# Minibinder variants against a Friedmanniomyces endolithicus RNase III domain-containing protein

Target sequence: MSAQPRFAEARTYIENLLAYHFSVVTNLEEALWAYPATLSNGSRLPDGNKSLAVVGDAVLTLVVKHHCYVLKMKRGPASDLLQEVTCNAYLGAMSSSHEIAPFVAMNPGSRAMSSDMRATAVEAIIGAVYRDCGGDHDTLVNVITALGVL

Starting binder sequence: DNYDEAAKQYLAFSRKYRQVLIEADEEGGSEGAAKKLAELVKTNKAFRELFYKALEKNKVFAAIPLNKRILALARQ

Modelled complex:
């Protein structure tokens, strides 16, 4: 499937939300597929955005742990904060509050995004920024802050 | 070194904000969240003060559509 008609609108919306401009737009395109797809550049996504979300989860964990280190938090409280901000319940609720779902491509038979799917989309977007910015920590902190995690 | 205390206050506020957001999402989605948080802004002085401080100090927080909706509801 070639690029969706709504991708330009989705790109504008997400870039404004994050205050981040994608250099390689297919990074963002990948993040917005909640089911198996083929990207506009011909790349196949056998699990949709899920592999990119795994990258985003690792980035989120690193940024939150680094934040806790800067604040000199003890390990117990730092672990608690990490669990609170990375759990699917929160990431899904945050995704809803940012109204991201309309821009995520869903399986045609799906009725609504589950909390897990909404959380996965947020993580995939973070993963997309990671790939696009070359891992720049300050950029990732800014994007994660814009999403309401920190 | 008051930097650590300001961070602790923000973390406590953000924990309560996240708790309410999660509860509301389970019950009524973003509108439910806005109503619950607006009620908290109206009725809880400590939460209200930190919420308005966060809006003033953090342009990203102020731009979030949910927070704009919370303000609109709280001012009714």
């Amino acid at each position: 499937m070639s690029a969706q008609p709504r991708f330009a609108e989705a790109r504008t919306y997400i870039e404004n939300l994050l205050a981040y401009h994608f250099s390689v737009v297919t990074n963002l395109e990948e993040a917005l597929w909640a089911y198996p797809a083929t990207l506009s550049n011909g790349s196949r996504l056998p699990d949709g955005n899920k592999s990119l979300a795994v990258v985003g989860d690792a980035v989120l964990t690193l940024v939150v742990k680094h934040h806790c280190y800067v604040l000199k938090m003890k390990r117990g409280p730092a672990s608690d904060l990490l669990q609170e901000v990375t759990c699917n319940a929160y990431l899904g609720a945050m995704s809803s509050s940012h109204e991201i779902a309309p821009f995520v491509a869903m399986n045609p038979g799906s009725r609504a995004m589950s909390s897990d799917m909404r959380a996965t989309a947020v993580e995939a977007i973070i993963g997309a920024v990671y790939r696009d910015c070359g891992g720049d920590h300050d950029t990732l902190v800014n994007v994660i802050t814009a999403l309401g995690v920190l | 070194d008051n930097y650590d205390e300001a961070a602790k206050q923000y973390l406590a506020f953000s924990r309560k904000y996240r708790q309410v957001l999660i509860e509301a999402d389970e019950e009524g989605g973003s509108e439910g969240a806005a109503k619950k948080l607006a009620e908290l802004v109206k009725t809880n002085k400590a939460f209200r003060e930190l919420f308005y401080k966060a809006l003033e100090k953090n342009k990203v927080f102020a731009a979030i559509p949910l927070n704009k909706r919370i303000l609109a509801l709280a001012r009714q």

All structures and binding outcomes here come from computed predictions of the interface, not from measurement.

## Binder helix 1 and the target surface around E84 and Y90

Following R18→Q in the binder, the target is predicted to be bound far more weakly than by the starting design. R18, on helix 1, forms a salt bridge with target E84 and lies against V85 and Y90. With Q18 the complex cannot be placed reliably. Glutamine is shorter and neutral, so both reach and charge are probably missed.

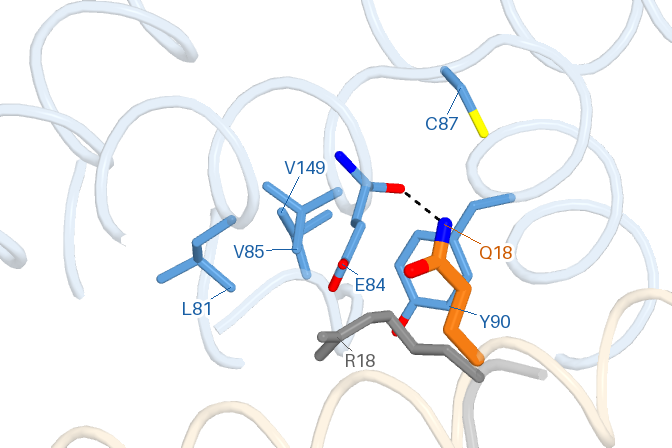
R18→Q near target E84, V85 and Y90, with the old side chain in gray, the new one in orange and target residues in blue. Dashes in these pictures mark polar contacts in a single prediction; the text goes by what most predictions agree on, which may be fewer bonds.

The combination A7→T, Y10→F, L21→F and R69→M sharply weakens the predicted interaction, leaving no dependable binding geometry. In the starting binder, L21 rests against target Y90 and A93, A7 and Y10 only graze the target, and R69 has no lasting contact. A rigid phenyl ring may crowd the site at 21, but the four mutations cannot be separated.

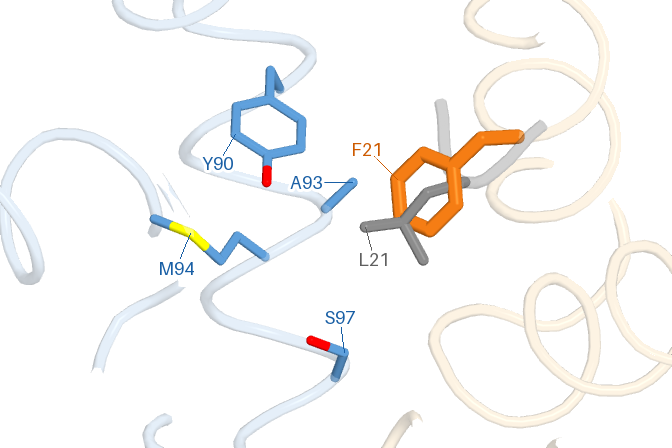
L21→F overlaid on the earlier design's pose, near target Y90, A93, M94 and S97.

For R15→E, the computed consequence for complex formation is a large loss. Binder R15 leans on target E84 and pairs with its charge, whereas E15 yields no trustworthy model. The mutation replaces an attraction with two neighboring carboxylates, which likely repel.

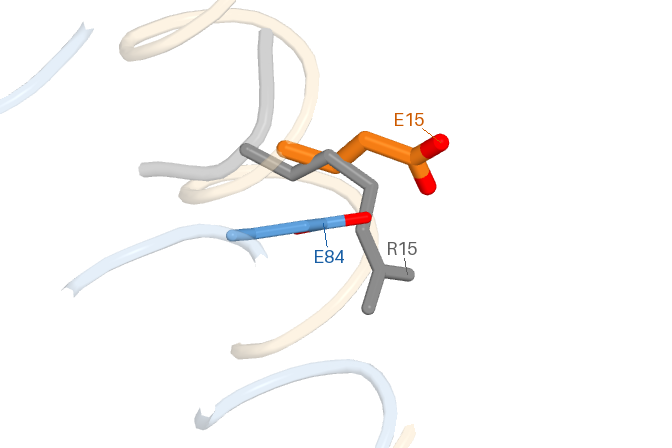
R15→E beside target E84.

The D4→Y, D25→H, L66→Y, R69→H variant is expected to bind far less avidly than the starting design, and its placement is uncertain. Binder D25 normally touches target A93, hydrogen-bonds to S96 and forms a salt bridge with R118, while binder L66 sits against target S97. D4 and R69 have no consistent partners. Losing the acid at 25 is a plausible cause, though it is not isolated.

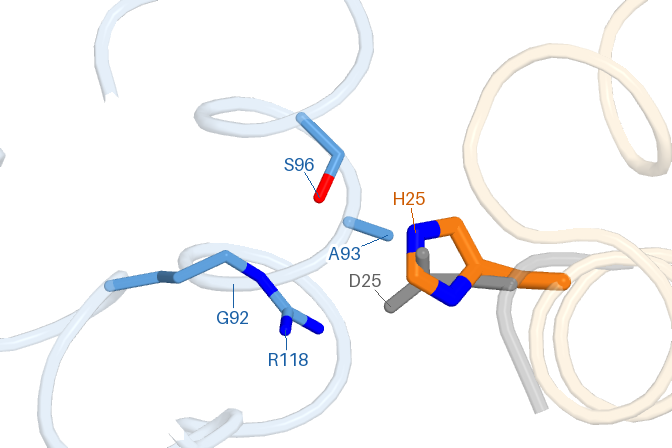
D25→H overlaid on the earlier design's pose, near target A93, S96 and R118.

Predicted binding with L21→E worsens greatly, and no reliable complex emerges. Binder L21 covers the ring of target Y90 and the methyl of A93. A carboxylate there would have to shed water without gaining a charged partner, which probably explains the loss.

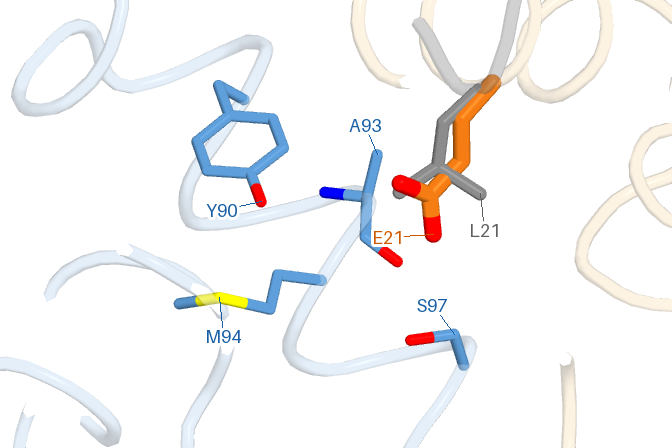
L21→E overlaid on the earlier design's pose, near target Y90, A93 and M94.

After I22→M, the target should be bound less well. Binder M22 meets target A89 and Y90 just as isoleucine does, and binder Y3 even gains a contact with target M73. The contacts do not explain the drop, although methionine's flexibility may be a cost. The starting design remains the current lead.

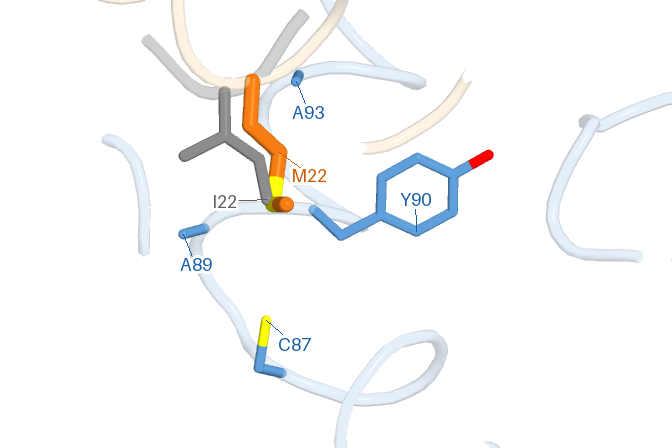
I22→M near target A89 and Y90.

## Binder helices 4 and 5 and their neighbors at the interface

Together, R15→K, A24→G, V60→A and A63→S greatly strengthen the predicted interaction. Binder K15 keeps the salt bridge to target E84, and A60, on helix 4, keeps valine's contact with target A146. Positions 24 and 63 stay out of regular contact. Nearby, binder P65 now meets target H98 and L66 makes a backbone hydrogen bond with target S97, while D25 loses its hydrogen bond to target S96. A smaller residue at 60 may let this region settle closer, but no single mutation can take the credit. All four carry forward in the current lead.

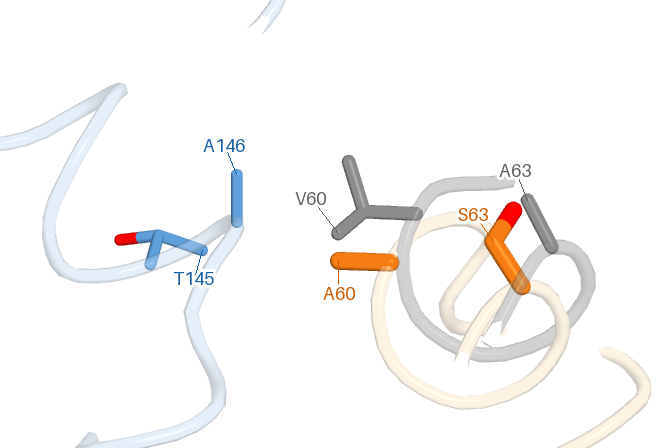
V60→A and A63→S near target T145 and A146.

For K15→E, E26→R, S30→A and A60→T, the modelled result is a large loss, with no credible placement. In the current lead, binder K15 pairs with target E84, E26 brushes A89, S30 touches S96 and A60 touches A146. Glutamate at 15 was already heavily penalized alone, so it could account for this result, and little is learned about the other three mutations.

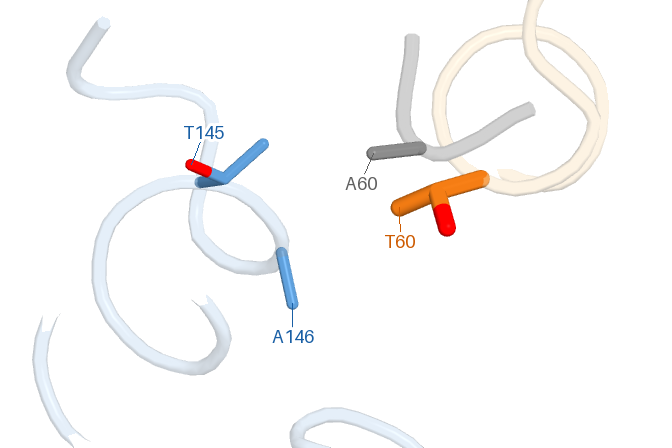
A60→T near target T145 and A146.

The Y3→S, L21→V, P65→K variant should bind more avidly than the current lead. Binder P65, on helix 5, lies against target H98 and E99; K65 instead hydrogen-bonds to target Y13 and forms a salt bridge with E99. Binder V21 keeps target Y90 but gives up A93 and M94, and position 3 is out of contact before and after.

Elsewhere, binder S30 gains target S97 and A60 gains T145, while binder I64 loses its contact with target S97 and L66 its backbone hydrogen bond. Lysine's new polar partners are an appealing explanation, though it is not tested alone. This variant becomes the current lead.

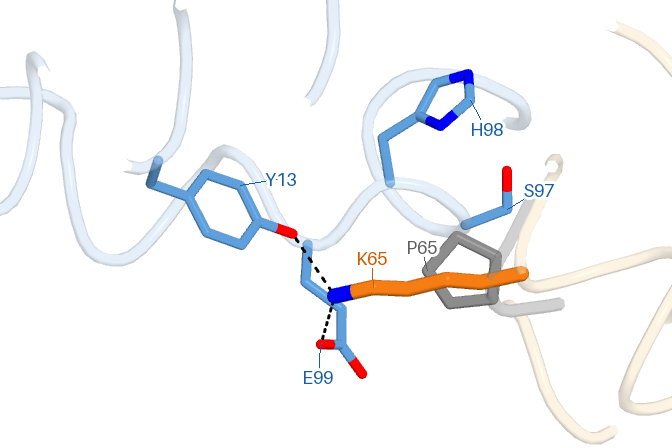
P65→K near target Y13, H98 and E99.

With D25→L, I64→Y and L66→I, predicted binding worsens sharply and the model cannot position the binder with confidence. Leucine at 25 cannot pair with target R118. Tyrosine adds bulk where the binder's loop residue I64 meets target H98, and isoleucine changes the shape that binder L66 presents to target S97. Any of these could contribute.

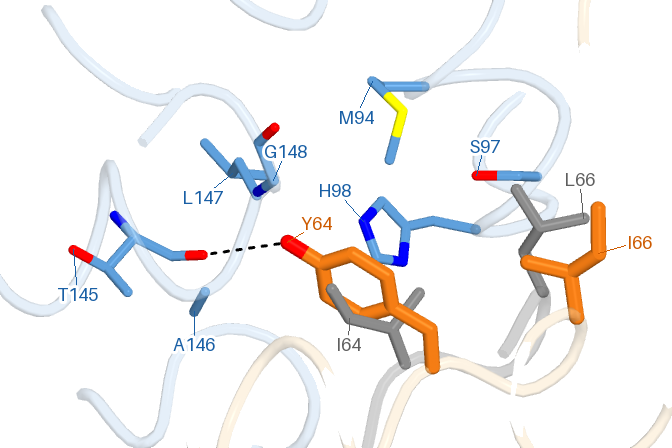
I64→Y and L66→I near target M94, S97 and H98.

Following I64→K, the target is expected to be held far more weakly. Binder I64 nestles against target H98, whereas K64 only skims Y90, M94 and G148. Binder S30 and A60 lose their contacts with target S97 and T145, although D25 regains its hydrogen bond to target S96. The site seems to prefer a compact hydrophobic group to a long charged one.

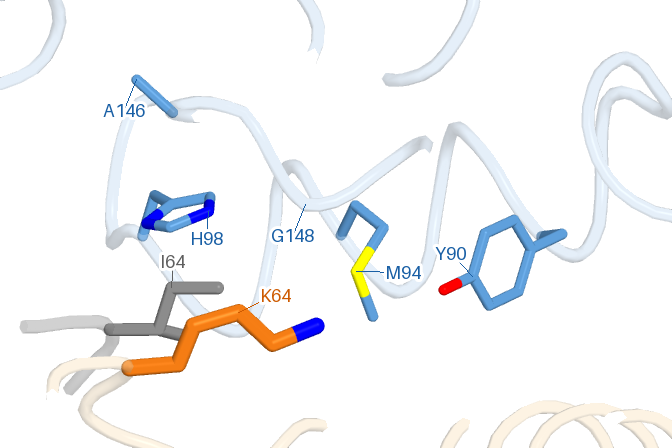
I64→K among target Y90, M94, H98 and G148.

## Along binder helix 1, from target L71 to R118

The set Y17→I, I22→V, D25→Y and L66→H weakens the computed interaction severely, giving no dependable complex. In the current lead, binder Y17 grazes target Y90, I22 covers A89 and Y90, D25 pairs with R118, and L66 touches S97. Every variant that replaces D25 fares badly, but each also changes L66, so their roles remain entangled.

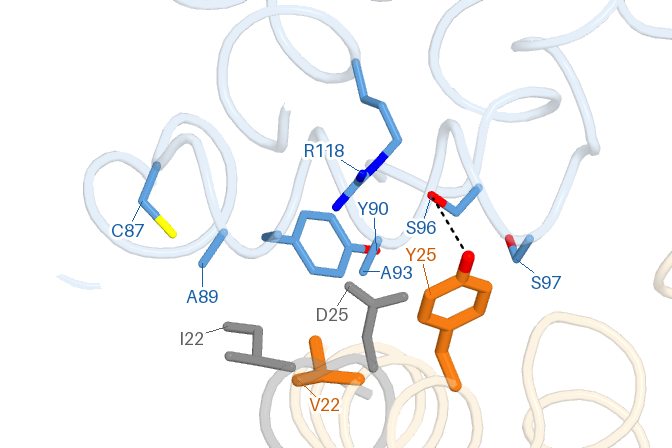
D25→Y and I22→V near target A89, Y90, A93 and R118.

For A7→L, the predicted effect on complex formation is a gain. Binder A7 makes no sustained contact in the current lead, while L7 just reaches target L71 and M73. The longer hydrophobic side chain probably extends the nonpolar edge of the interface, though so light a contact may not be the whole explanation. L7 joins the current lead.

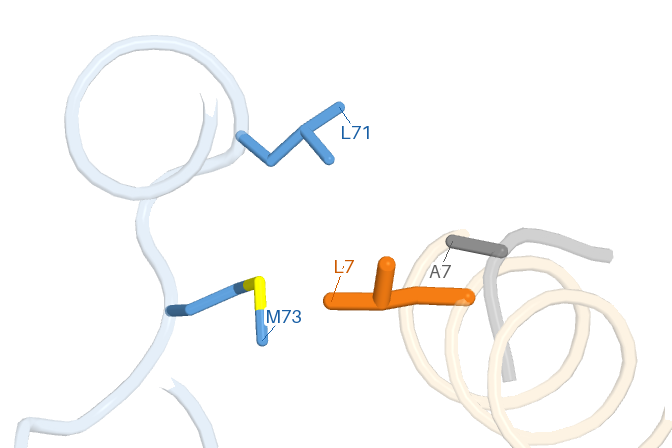
A7→L near target L71 and M73.

The K15→R, V21→L, K65→P variant, which restores three starting residues, should bind less avidly than the current lead. Binder R15 keeps the salt bridge to target E84, and L21 recovers target A93 and M94. Binder P65 touches target E99 but loses the salt bridge and the hydrogen bond to Y13. Contacts with target S97 shift from binder S30 back to I64 and the L66 backbone, and binder R18 sits less snugly against target E84. The result fits a useful role for K65 without isolating it.

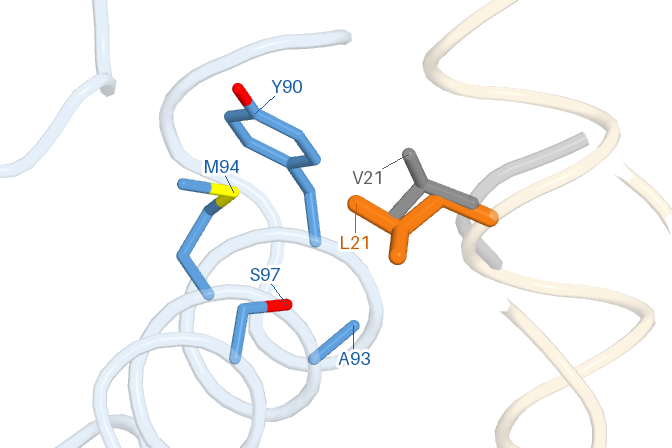
V21→L near target Y90, A93 and M94.

Modelled binding with K15→R, R18→Y and A60→M worsens greatly. Binder R15 preserves lysine's contacts with target E84. Y18 lies against target L81, V85 and Y90 and hydrogen-bonds to the V149 backbone, but gives up arginine's salt bridge to E84. Binder M60 touches target A146 as well as T145. The new contacts evidently do not compensate, and the missing charge at 18 is a likely contributor, given the earlier R18→Q result.

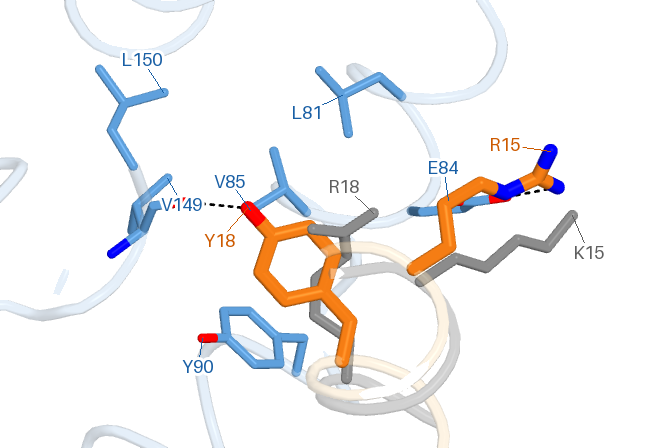
R18→Y and K15→R near target L81, E84, V85, Y90 and V149.

After L11→W, the target is predicted to be bound far less well. Binder L11 rests on target M73, and W11 keeps that contact while adding D80 and L81. The contacts alone do not explain the loss; the large indole may fit awkwardly or shield the D80 carboxylate from water.

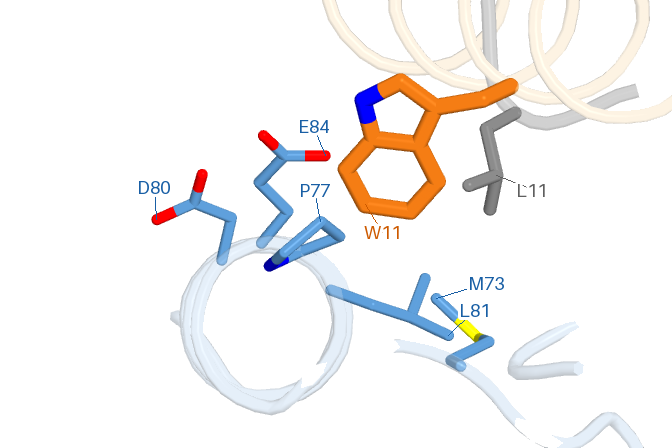
L11→W near target M73, D80 and L81.

Y17→W leaves the predicted interaction about the same. Binder W17 sits more fully against target Y90 than tyrosine does. Binder L11 gains target L81, and D25 and S30 both engage target S96. However, binder V21, A60 and I64 lose target Y90, T145 and H98, respectively. These changes appear to cancel, and the current lead keeps Y17.

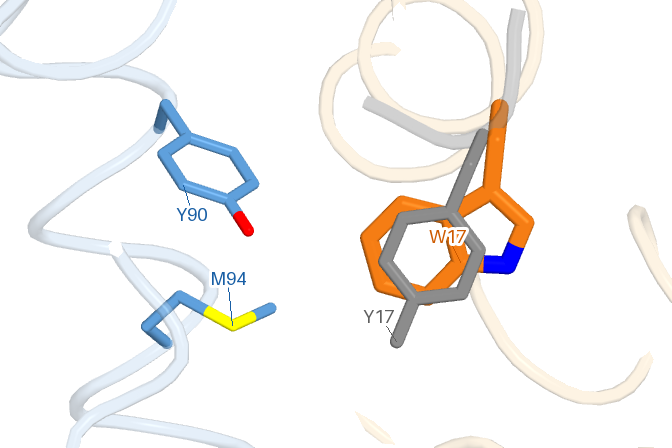
Y17→W near target Y90 and M94.

For Y10→R, R18→E and K65→E, the computed consequence is a large loss, with no reliable arrangement of the two proteins. Binder Y10 only brushes target H67, but R18 and K65 form salt bridges with target E84 and E99. Both pairs become acid against acid, so repulsion is the likely cause, although each mutation's share is unknown.

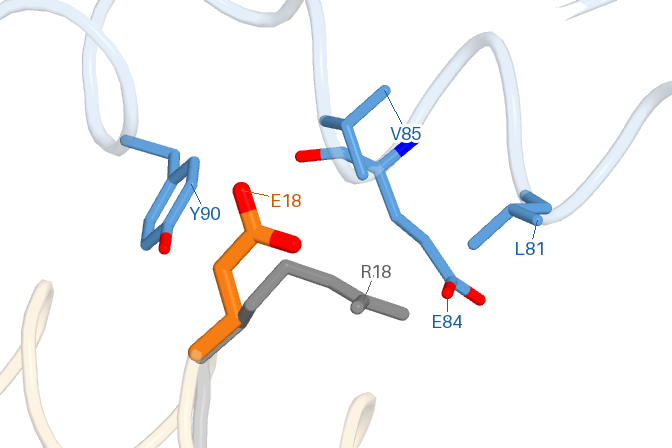
R18→E overlaid on the earlier design's pose, near target E84, V85 and Y90.

## The whole interface

The best design overall carries Y3→S, A7→L, R15→K, L21→V, A24→G, V60→A, A63→S and P65→K. It is predicted to bind far better than the starting design, with a confidently modelled interface.

Final binder sequence: DNSDEALKQYLAFSKKYRQVVIEGDEEGGSEGAAKKLAELVKTNKAFRELFYKALEKNKAFASIKLNKRILALARQ

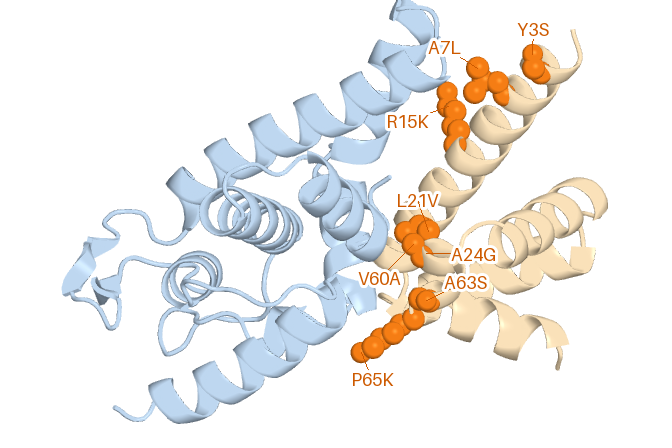
The whole final complex, with the target in pale blue, the binder in pale orange and side chains that differ from the start as orange spheres.

The predictions favor a binder that matches the target's charges. Target E84 calls for basic residues at binder positions 15 and 18, best supplied here by lysine and arginine, respectively. Lysine at 65 suits target E99 and Y13, and aspartate at 25 suits target R118, although the evidence for these two comes only from combined mutations.

Between the charges, the models prefer moderately sized hydrophobic side chains on the binder: leucine at 7 and 11 by target L71 and M73, valine or leucine at 21 and isoleucine at 22 around target Y90, and isoleucine at 64 against target H98. The best design also has alanine at 60 by target T145, and S30 and L66 by target S97, though none is tested alone. Binder position 17 accepts tyrosine or tryptophan.

The predictions argue against acids facing target E84 or E99, loss of the positive charge at binder position 18, glutamate at 21, lysine at 64, methionine at 22 and tryptophan at 11. On this surface, a larger side chain that touches more of the target does not by itself improve predicted binding.